Biochemist: The target is a Nudix hydrolase domain-containing protein: MPGRLPDRPGLIGQHGRVPPRLSSGVLLYRRAPELQVLLGHMGGPFWARKDEHAWSIPKGEHTADEDAETAARREFAEETGSPAPADLLPLGVVKGSKTLTVFAAEGDLDADAVLSNTFSLEWPPRSGRVQEFPEIDRAAWLDLDTARTKLVKGQLAFLDRLVDAVGG

The starting binder is a nanobody, numbered sequentially along its chain: QVQLVQSGGGLVQAGGSLRLSCAASVRIDDLGVMGWYRQAPGKQRELVADIYTDGDTDYADSGKGRFTISRDNAKNTVYLQMNRLKPEDTAVYYCHAVDYEDPGEVAWGQGTQVTVSS

Folding the sequences together gives this model.
Amino acid sequence: MPGRLPDRPGLIGQHGRVPPRLSSGVLLYRRAPELQVLLGHMGGPFWARKDEHAWSIPKGEHTADEDAETAARREFAEETGSPAPADLLPLGVVKGSKTLTVFAAEGDLDADAVLSNTFSLEWPPRSGRVQEFPEIDRAAWLDLDTARTKLVKGQLAFLDRLVDAVGG
Amino acid sequence: QVQLVQSGGGLVQAGGSLRLSCAASVRIDDLGVMGWYRQAPGKQRELVADIYTDGDTDYADSGKGRFTISRDNAKNTVYLQMNRLKPEDTAVYYCHAVDYEDPGEVAWGQGTQVTVSS
């Protein structure tokens, strides 16, 4: 599930290590006729006024009990309102605050019709008011040059891996 | 969970300067945005400045031109340099951090008092 609330606060494994947080997602691509990718602008008040490096591959958190491909499909559907295509191509893993696994899929959808699930945030801060915000507040098909400017920097490797896997 | 430890602050005369520091328990390269909010008595907590991982910044009008936010990745620390302080800058200043992969999870520092005397 996307991180509306922290996973169990203070949860530490028996060996004093915090279990790794896992995330998986689908990088949907198409040719029209150039290679384009579907990205979503991150929702919520901290990202509302930022465009560069504020867009993400649709993705979300899961436990080790859910395999990465299953989680990627579920999160893609939750964050876009559309099922991922049947054939997924692994693009591998990037490690950061979470371990992110991404699959590529060739497909199409109406970016203007994307309907995302939400997360909760107390906003304004310390107001006592809890509000709902979409995980993705807008989506777009982007060519690779534009995608490189908009995608969060920690995910940029997946654009290179996509090109390597399916050609420019 | 990200922990943020603040330092700096205190009492200063109007026109003076202070630098606030906020050290994170994780690499700040892994956080999407860090920044400062402030809260004066009886008021809502309001933005002062944010800095994003790519170095982009966003300043509230109240401190624009007087306040500078910066980051030192080697020290896992974000700084707020406050110059030409005014009595209306008196508040408790809170640093915050948001992981870009978890936008509903916001970490807050413990707060530090800044008092600007006339």

Where does it sit?

Structural biologist: The target site includes aromatic F46 and W47, basic R49 and K50, a loop around P125, and a charged region containing R21, K59, E61 and K98. All structures and binding outcomes here come from computation, not experiment. Changes carry forward only when a candidate scores above the current lead, initially the starting design.

Biochemist: What does D56Y/G104A do?

Structural biologist: It scores level with the start. In CDR2, Y56 replaces a salt bridge to target K50 with packing against the same lysine. In CDR3, A104 rests on target F119, which glycine only grazes. The new packing may offset the lost charge pair.

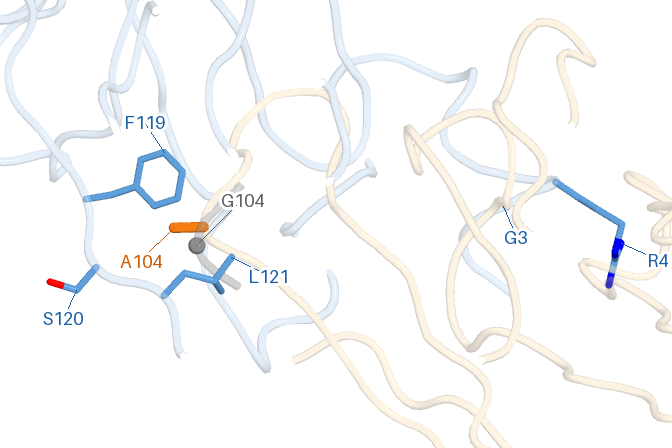
G104A near target F119, S120 and L121, with the old residue gray, the new one orange and target residues blue. Here and below, any dashes link polar atoms that lie close in one sampled model; some don't hold up in repeat predictions, and the text doesn't count them.

Biochemist: And D30N/D56M?

Structural biologist: The prediction hardly moves. CDR1 position 30 loses its faint contact with target G96 and S97, while M56 lies against target K50. The salt bridge from binder D56 again looks replaceable.

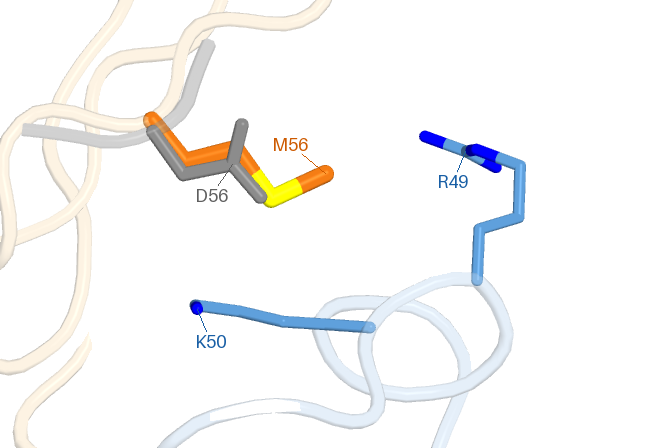
D56M beside target R49 and K50.

Biochemist: How does Y52E/E105G fare?

Structural biologist: It brings a large predicted loss. In CDR2, Y52 hydrogen-bonds to the target's F46 backbone and packs against W47 and K50. Glutamate keeps only K50, forming a salt bridge. Binder D50 also pairs with that lysine, while binder D54 and D56 lose their bridges to it. Meanwhile, G105 gives up a CDR3 salt bridge to target R21, so either change could be responsible.

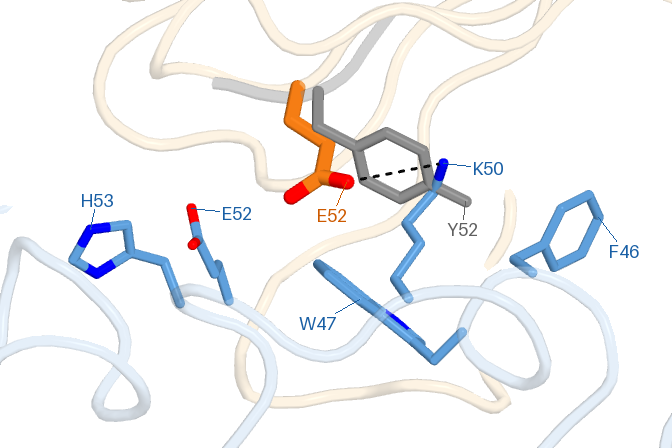
Y52E among target F46, W47 and K50.

Biochemist: What about T53N/D99F?

Structural biologist: It ties with the current lead. CDR2 position 53 makes no lasting target contact either way. In CDR3, F99 exchanges a hydrogen bond to target S97 for packing against R21 and K98, whose long side chains can support a ring.

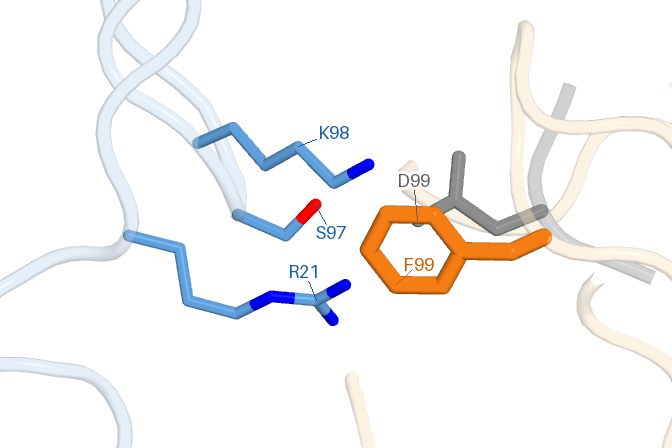
D99F with target R21, S97 and K98.

Biochemist: What happens with G32E/D54E?

Structural biologist: The modelled interaction gets much weaker. E32 in CDR1 presses against target W47, while E54 in CDR2 keeps target K153 but loses H53 and the K50 salt bridge. The nanobody shifts, costing Y52 its hydrogen bond and framework Y37 its contacts with target W123 and P125. One or both longer side chains may not fit the original arrangement.

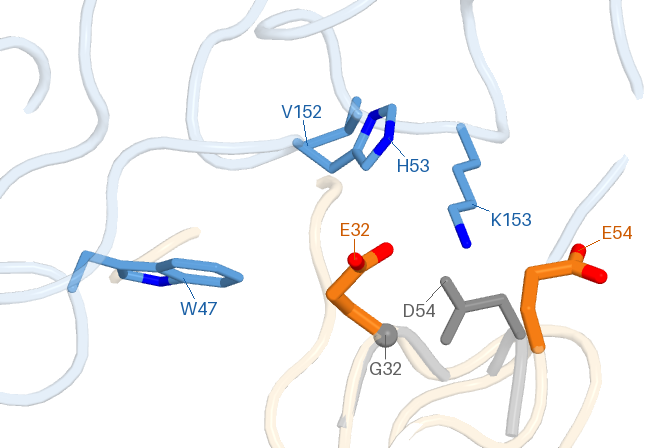
G32E/D54E near target W47, H53 and K153, with the old binder superimposed on the new pose.

Biochemist: And E101Y/D102W, in CDR3?

Structural biologist: There is no clear predicted gain or loss. Salt bridges to target K59 and R21 disappear. Instead, Y101 packs against target K59, K98 and L100, and W102 against target R21, E61 and K98, with a hydrogen bond to E61. Broader contact apparently just compensates for the charge pairs.

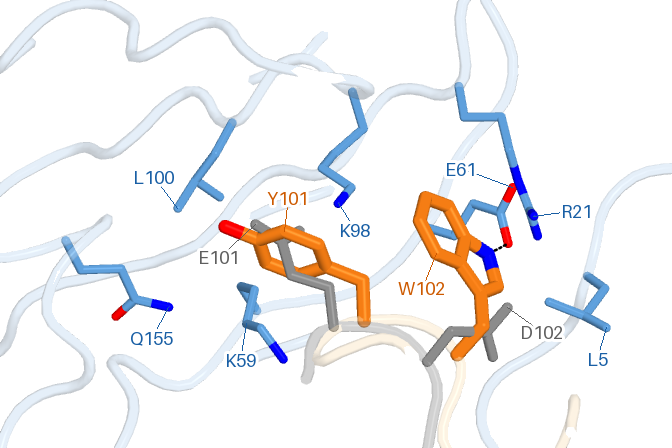
E101Y/D102W among target R21, K59, E61, K98 and L100.

Biochemist: How does D56I/G104E compare?

Structural biologist: It scores below the current lead. I56 loses the bridge to target K50 without the packing that tyrosine or methionine supplies. E104 reaches target F119 but brings negative charge near target E135. Both effects could hurt.

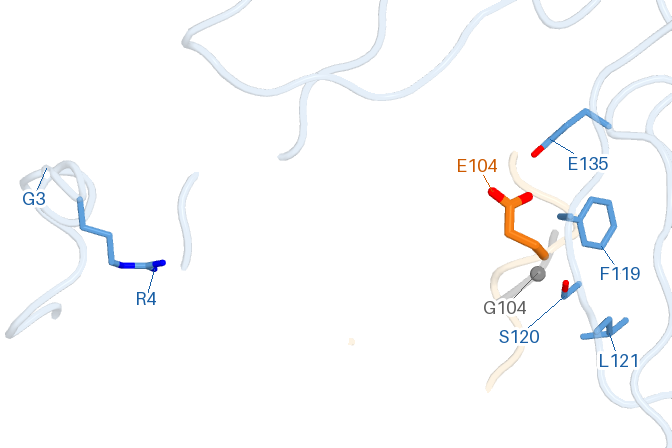
G104E near target F119 and E135.

Biochemist: What comes of Y52L/P103I?

Structural biologist: The pair is predicted to destabilize the complex. L52 retains packing with target W47 and K50 but cannot hydrogen-bond to the F46 backbone. Target K50 again switches from binder D54 and D56 to D50. In CDR3, I103 extends beyond target F119 to M42, G43, W47 and E135, without rescuing the candidate.

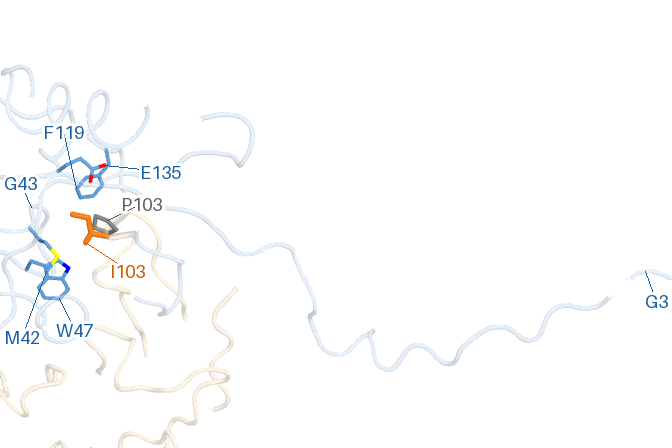
P103I among target M42, G43, W47, F119 and E135.

Biochemist: And D50N/G104L?

Structural biologist: That gives a predicted loss. CDR2 position 50 loses a glancing contact with target F46, and binder Y52 loses its hydrogen bond. L104 touches target F119, as alanine does, so its extra bulk finds no new partner.

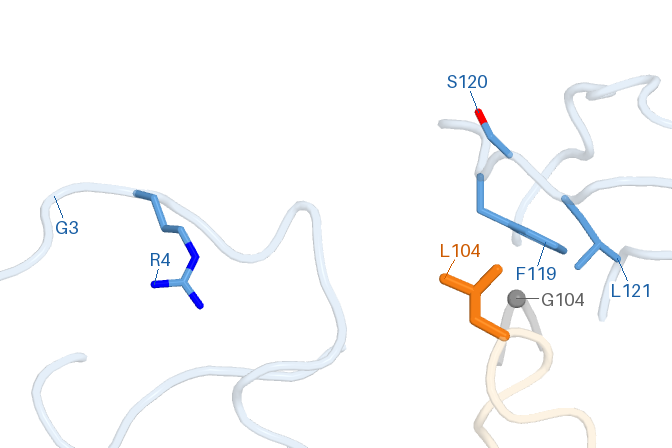
G104L beside target F119, S120 and L121.

Biochemist: Where does D58Y/P103Y land?

Structural biologist: About even with the start, which remains the current lead. In CDR2, Y58 packs against target R49 instead of forming a salt bridge. Y103 keeps target F119 and adds M42 and E135, with no net benefit for the pair.

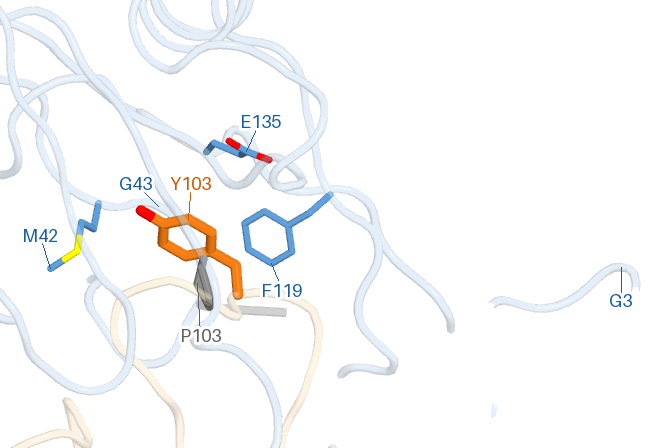
P103Y with target M42, F119 and E135.

Biochemist: What about D30Y/D58Y?

Structural biologist: It scores above the start and becomes the current lead. Y30 lies against target G96 and S97, which aspartate only brushes, and Y58 again meets target R49. Glycine leaves backbone exposed, a plausible surface for a flat ring. The previous candidate points toward Y30 as the contributor, but neither change appears alone.

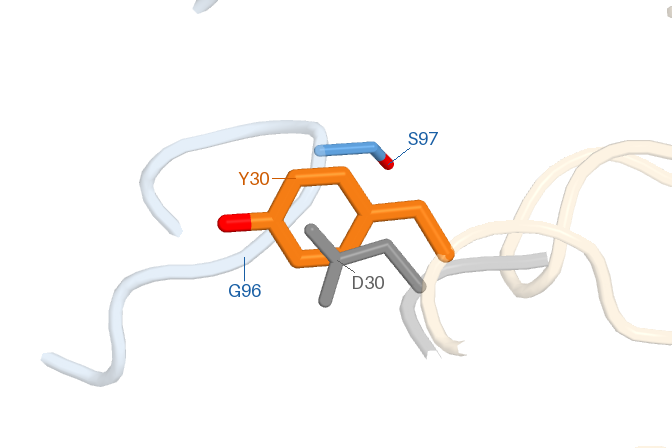
D30Y beside target G96 and S97.

Biochemist: From there, what does Y58K/V106P do?

Structural biologist: The modelled interaction stays about as strong. K58 leaves target R49 and only skims P45. In CDR3, P106 keeps target L121 but loses F46. Other contacts rearrange, perhaps in compensation: binder Y100 gains target M42 and W47, and binder E101 gains a backbone hydrogen bond to target K98.

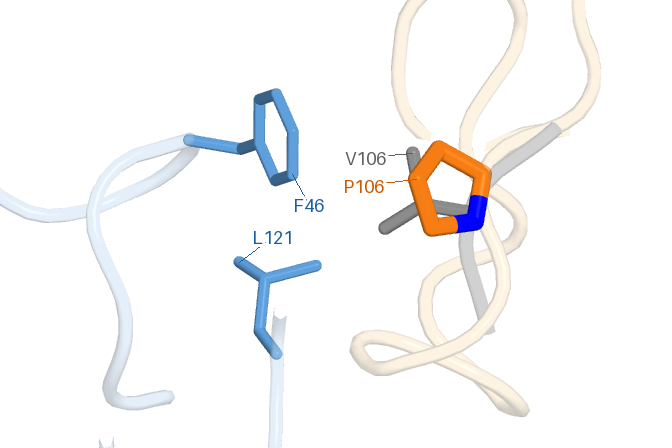
V106P with target F46 and L121.

Biochemist: And Y100I/V106M?

Structural biologist: It scores roughly the same as the current lead. I100 gives up tyrosine's packing against target V152 and G154 and its hydrogen bonds to the K153 and G154 backbone. M106 holds target F46 but loses L121. The contacts don't explain why this costs so little.

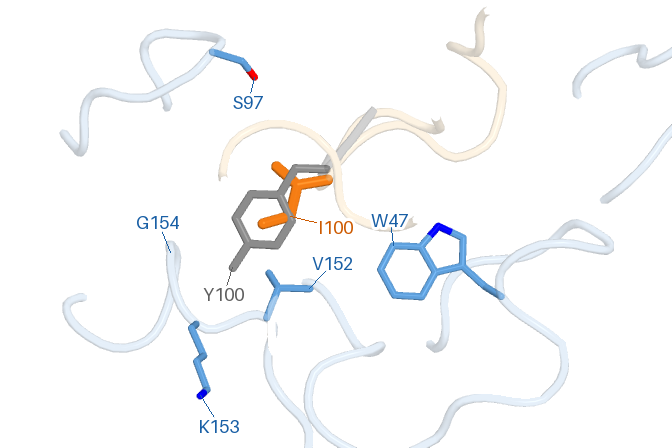
Y100I near target W47, V152, K153 and G154.

Biochemist: How does G32R/Y58N turn out?

Structural biologist: It is predicted to destabilize the complex substantially. R32 hydrogen-bonds to the target's F46 backbone and contacts W47 and K50, but puts positive charge beside that lysine. N58 loses target R49. Binder V33 comes off target W47, and binder Y37 off target F46 and W123, suggesting that bulk at position 32 disturbs the surrounding packing.

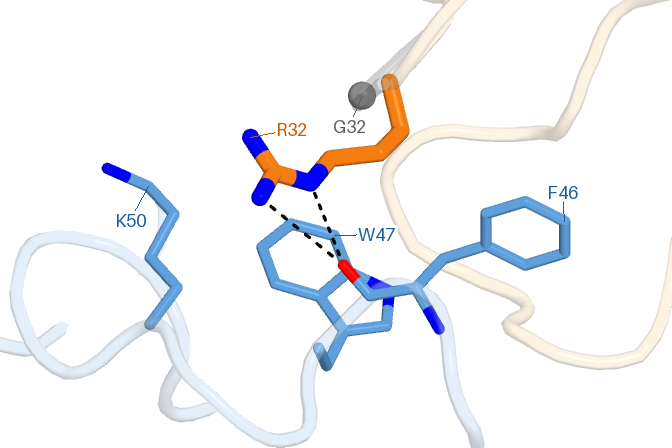
G32R among target F46, W47 and K50.

Biochemist: What about G32V/D102Q?

Structural biologist: It scores far below the current lead. V32 finds no stable partner, and Q102 trades a salt bridge with target K98 for a hydrogen bond to E61. Binder V33 and Y37 again lose target W47 and W123, respectively. Acidic, basic and nonpolar replacements of G32 all accompany large predicted losses, suggesting that glycine's size or backbone freedom matters, though each comes with another change.

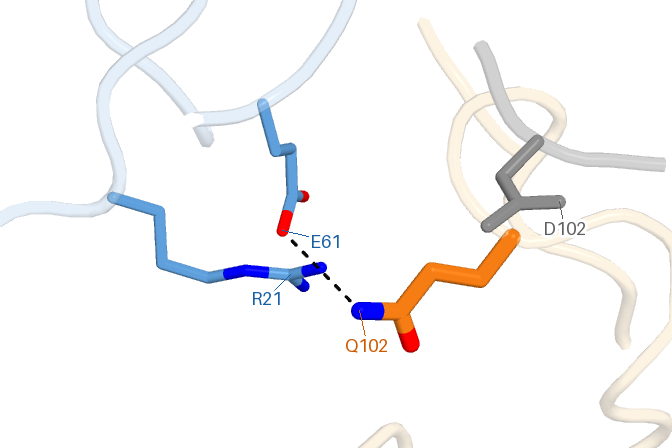
D102Q near target R21 and E61, with the old binder superimposed on the new pose.

Biochemist: And Y30R/Y58R?

Structural biologist: Predicted binding is essentially unchanged. R30 still lies against target G96, while R58 leaves target R49 and only grazes P45 and F46. Packing around target F46 and W47 also reshuffles. The tyrosines stay in the current lead, but seem replaceable.

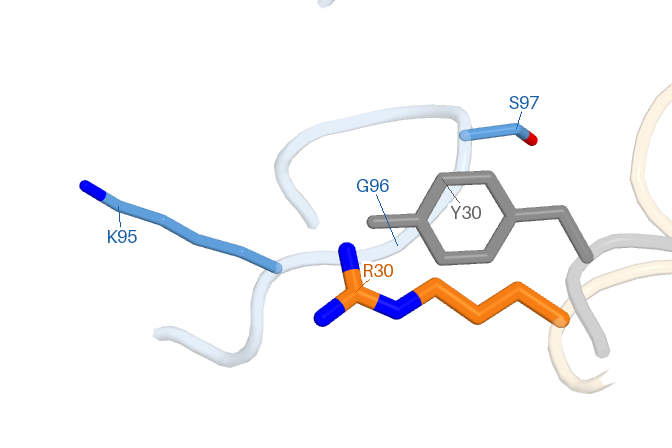
Y30R beside target K95, G96 and S97.

Biochemist: What does T53S/E101D give?

Structural biologist: A predicted gain, and both changes carry forward. D101 keeps the packing and backbone hydrogen bond with target K59, adding a salt bridge to it and a hydrogen bond to target Q155. Binder P103 also gains target M42. S53, like threonine, has no persistent contact, so better placement of the shorter acid is the likelier explanation, although the pair doesn't isolate it.

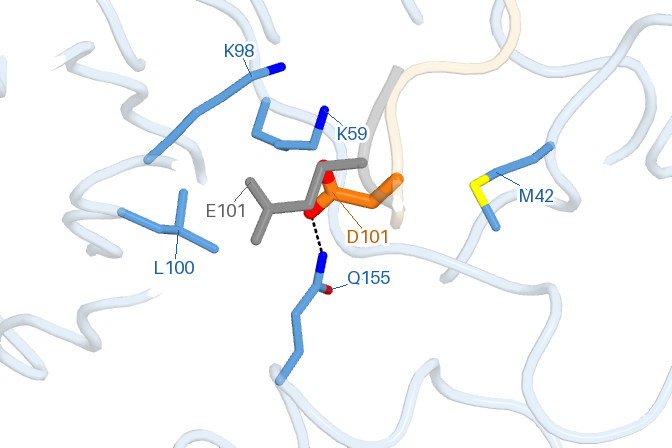
E101D with target M42, K59 and Q155.

Biochemist: How does I28L/V33I, in CDR1, fare?

Structural biologist: The modelled interaction gets stronger, making this the current lead. Position 28 has no stable target contact before or after. I33, one carbon larger than valine, keeps target W47 and also reaches F46. It may fill the space beside those rings better, though L28 could contribute indirectly. Binder Y52 loses target W47, and binder V106 loses target L121.

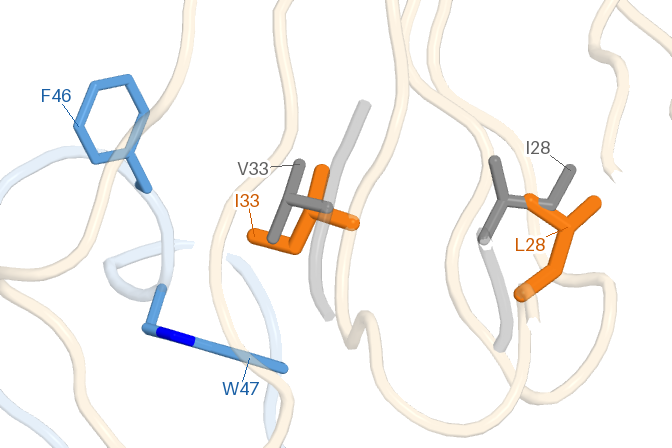
I28L/V33I with target F46 and W47.

Biochemist: Which design is best overall?

Structural biologist: That one, carrying I28L/D30Y/V33I/T53S/D58Y/E101D. It scores far above the start, with a confidently predicted interface: QVQLVQSGGGLVQAGGSLRLSCAASVRLDYLGIMGWYRQAPGKQRELVADIYSDGDTYYADSGKGRFTISRDNAKNTVYLQMNRLKPEDTAVYYCHAVDYDDPGEVAWGQGTQVTVSS

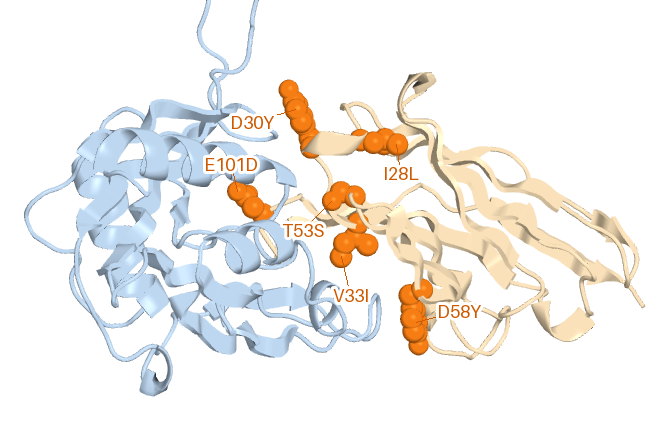
The whole final complex, with the target pale blue, the binder pale orange and side chains that differ from the start as orange spheres.

Biochemist: So what does this target want from a binder?

Structural biologist: The predictions favor close packing around target F46 and W47. Binder I33 touches both, and Y37, H96, V98 and V106 surround F46. Framework Y37, R45 and W108 cover target P125, while binder Y30 and Y58 lie against target G96 and R49.

They also favor well-placed acids facing the target's basic residues: binder D50 with target R49, D54 and D56 with K50, the short D101 with K59, D102 with K98, and E105 with R21 and K98. Some polar contacts appear exchangeable for packing, notably at binder positions 56, 99, 101 and 102, but added bulk there brings no predicted gain.

With the caution that every change comes paired, the predictions favor keeping binder G32 and Y52 and a small residue at 104. They argue against placing an acid at 104 near target E135, stripping both D54 and D56 of their bridges to target K50, or crowding target W47 from position 32.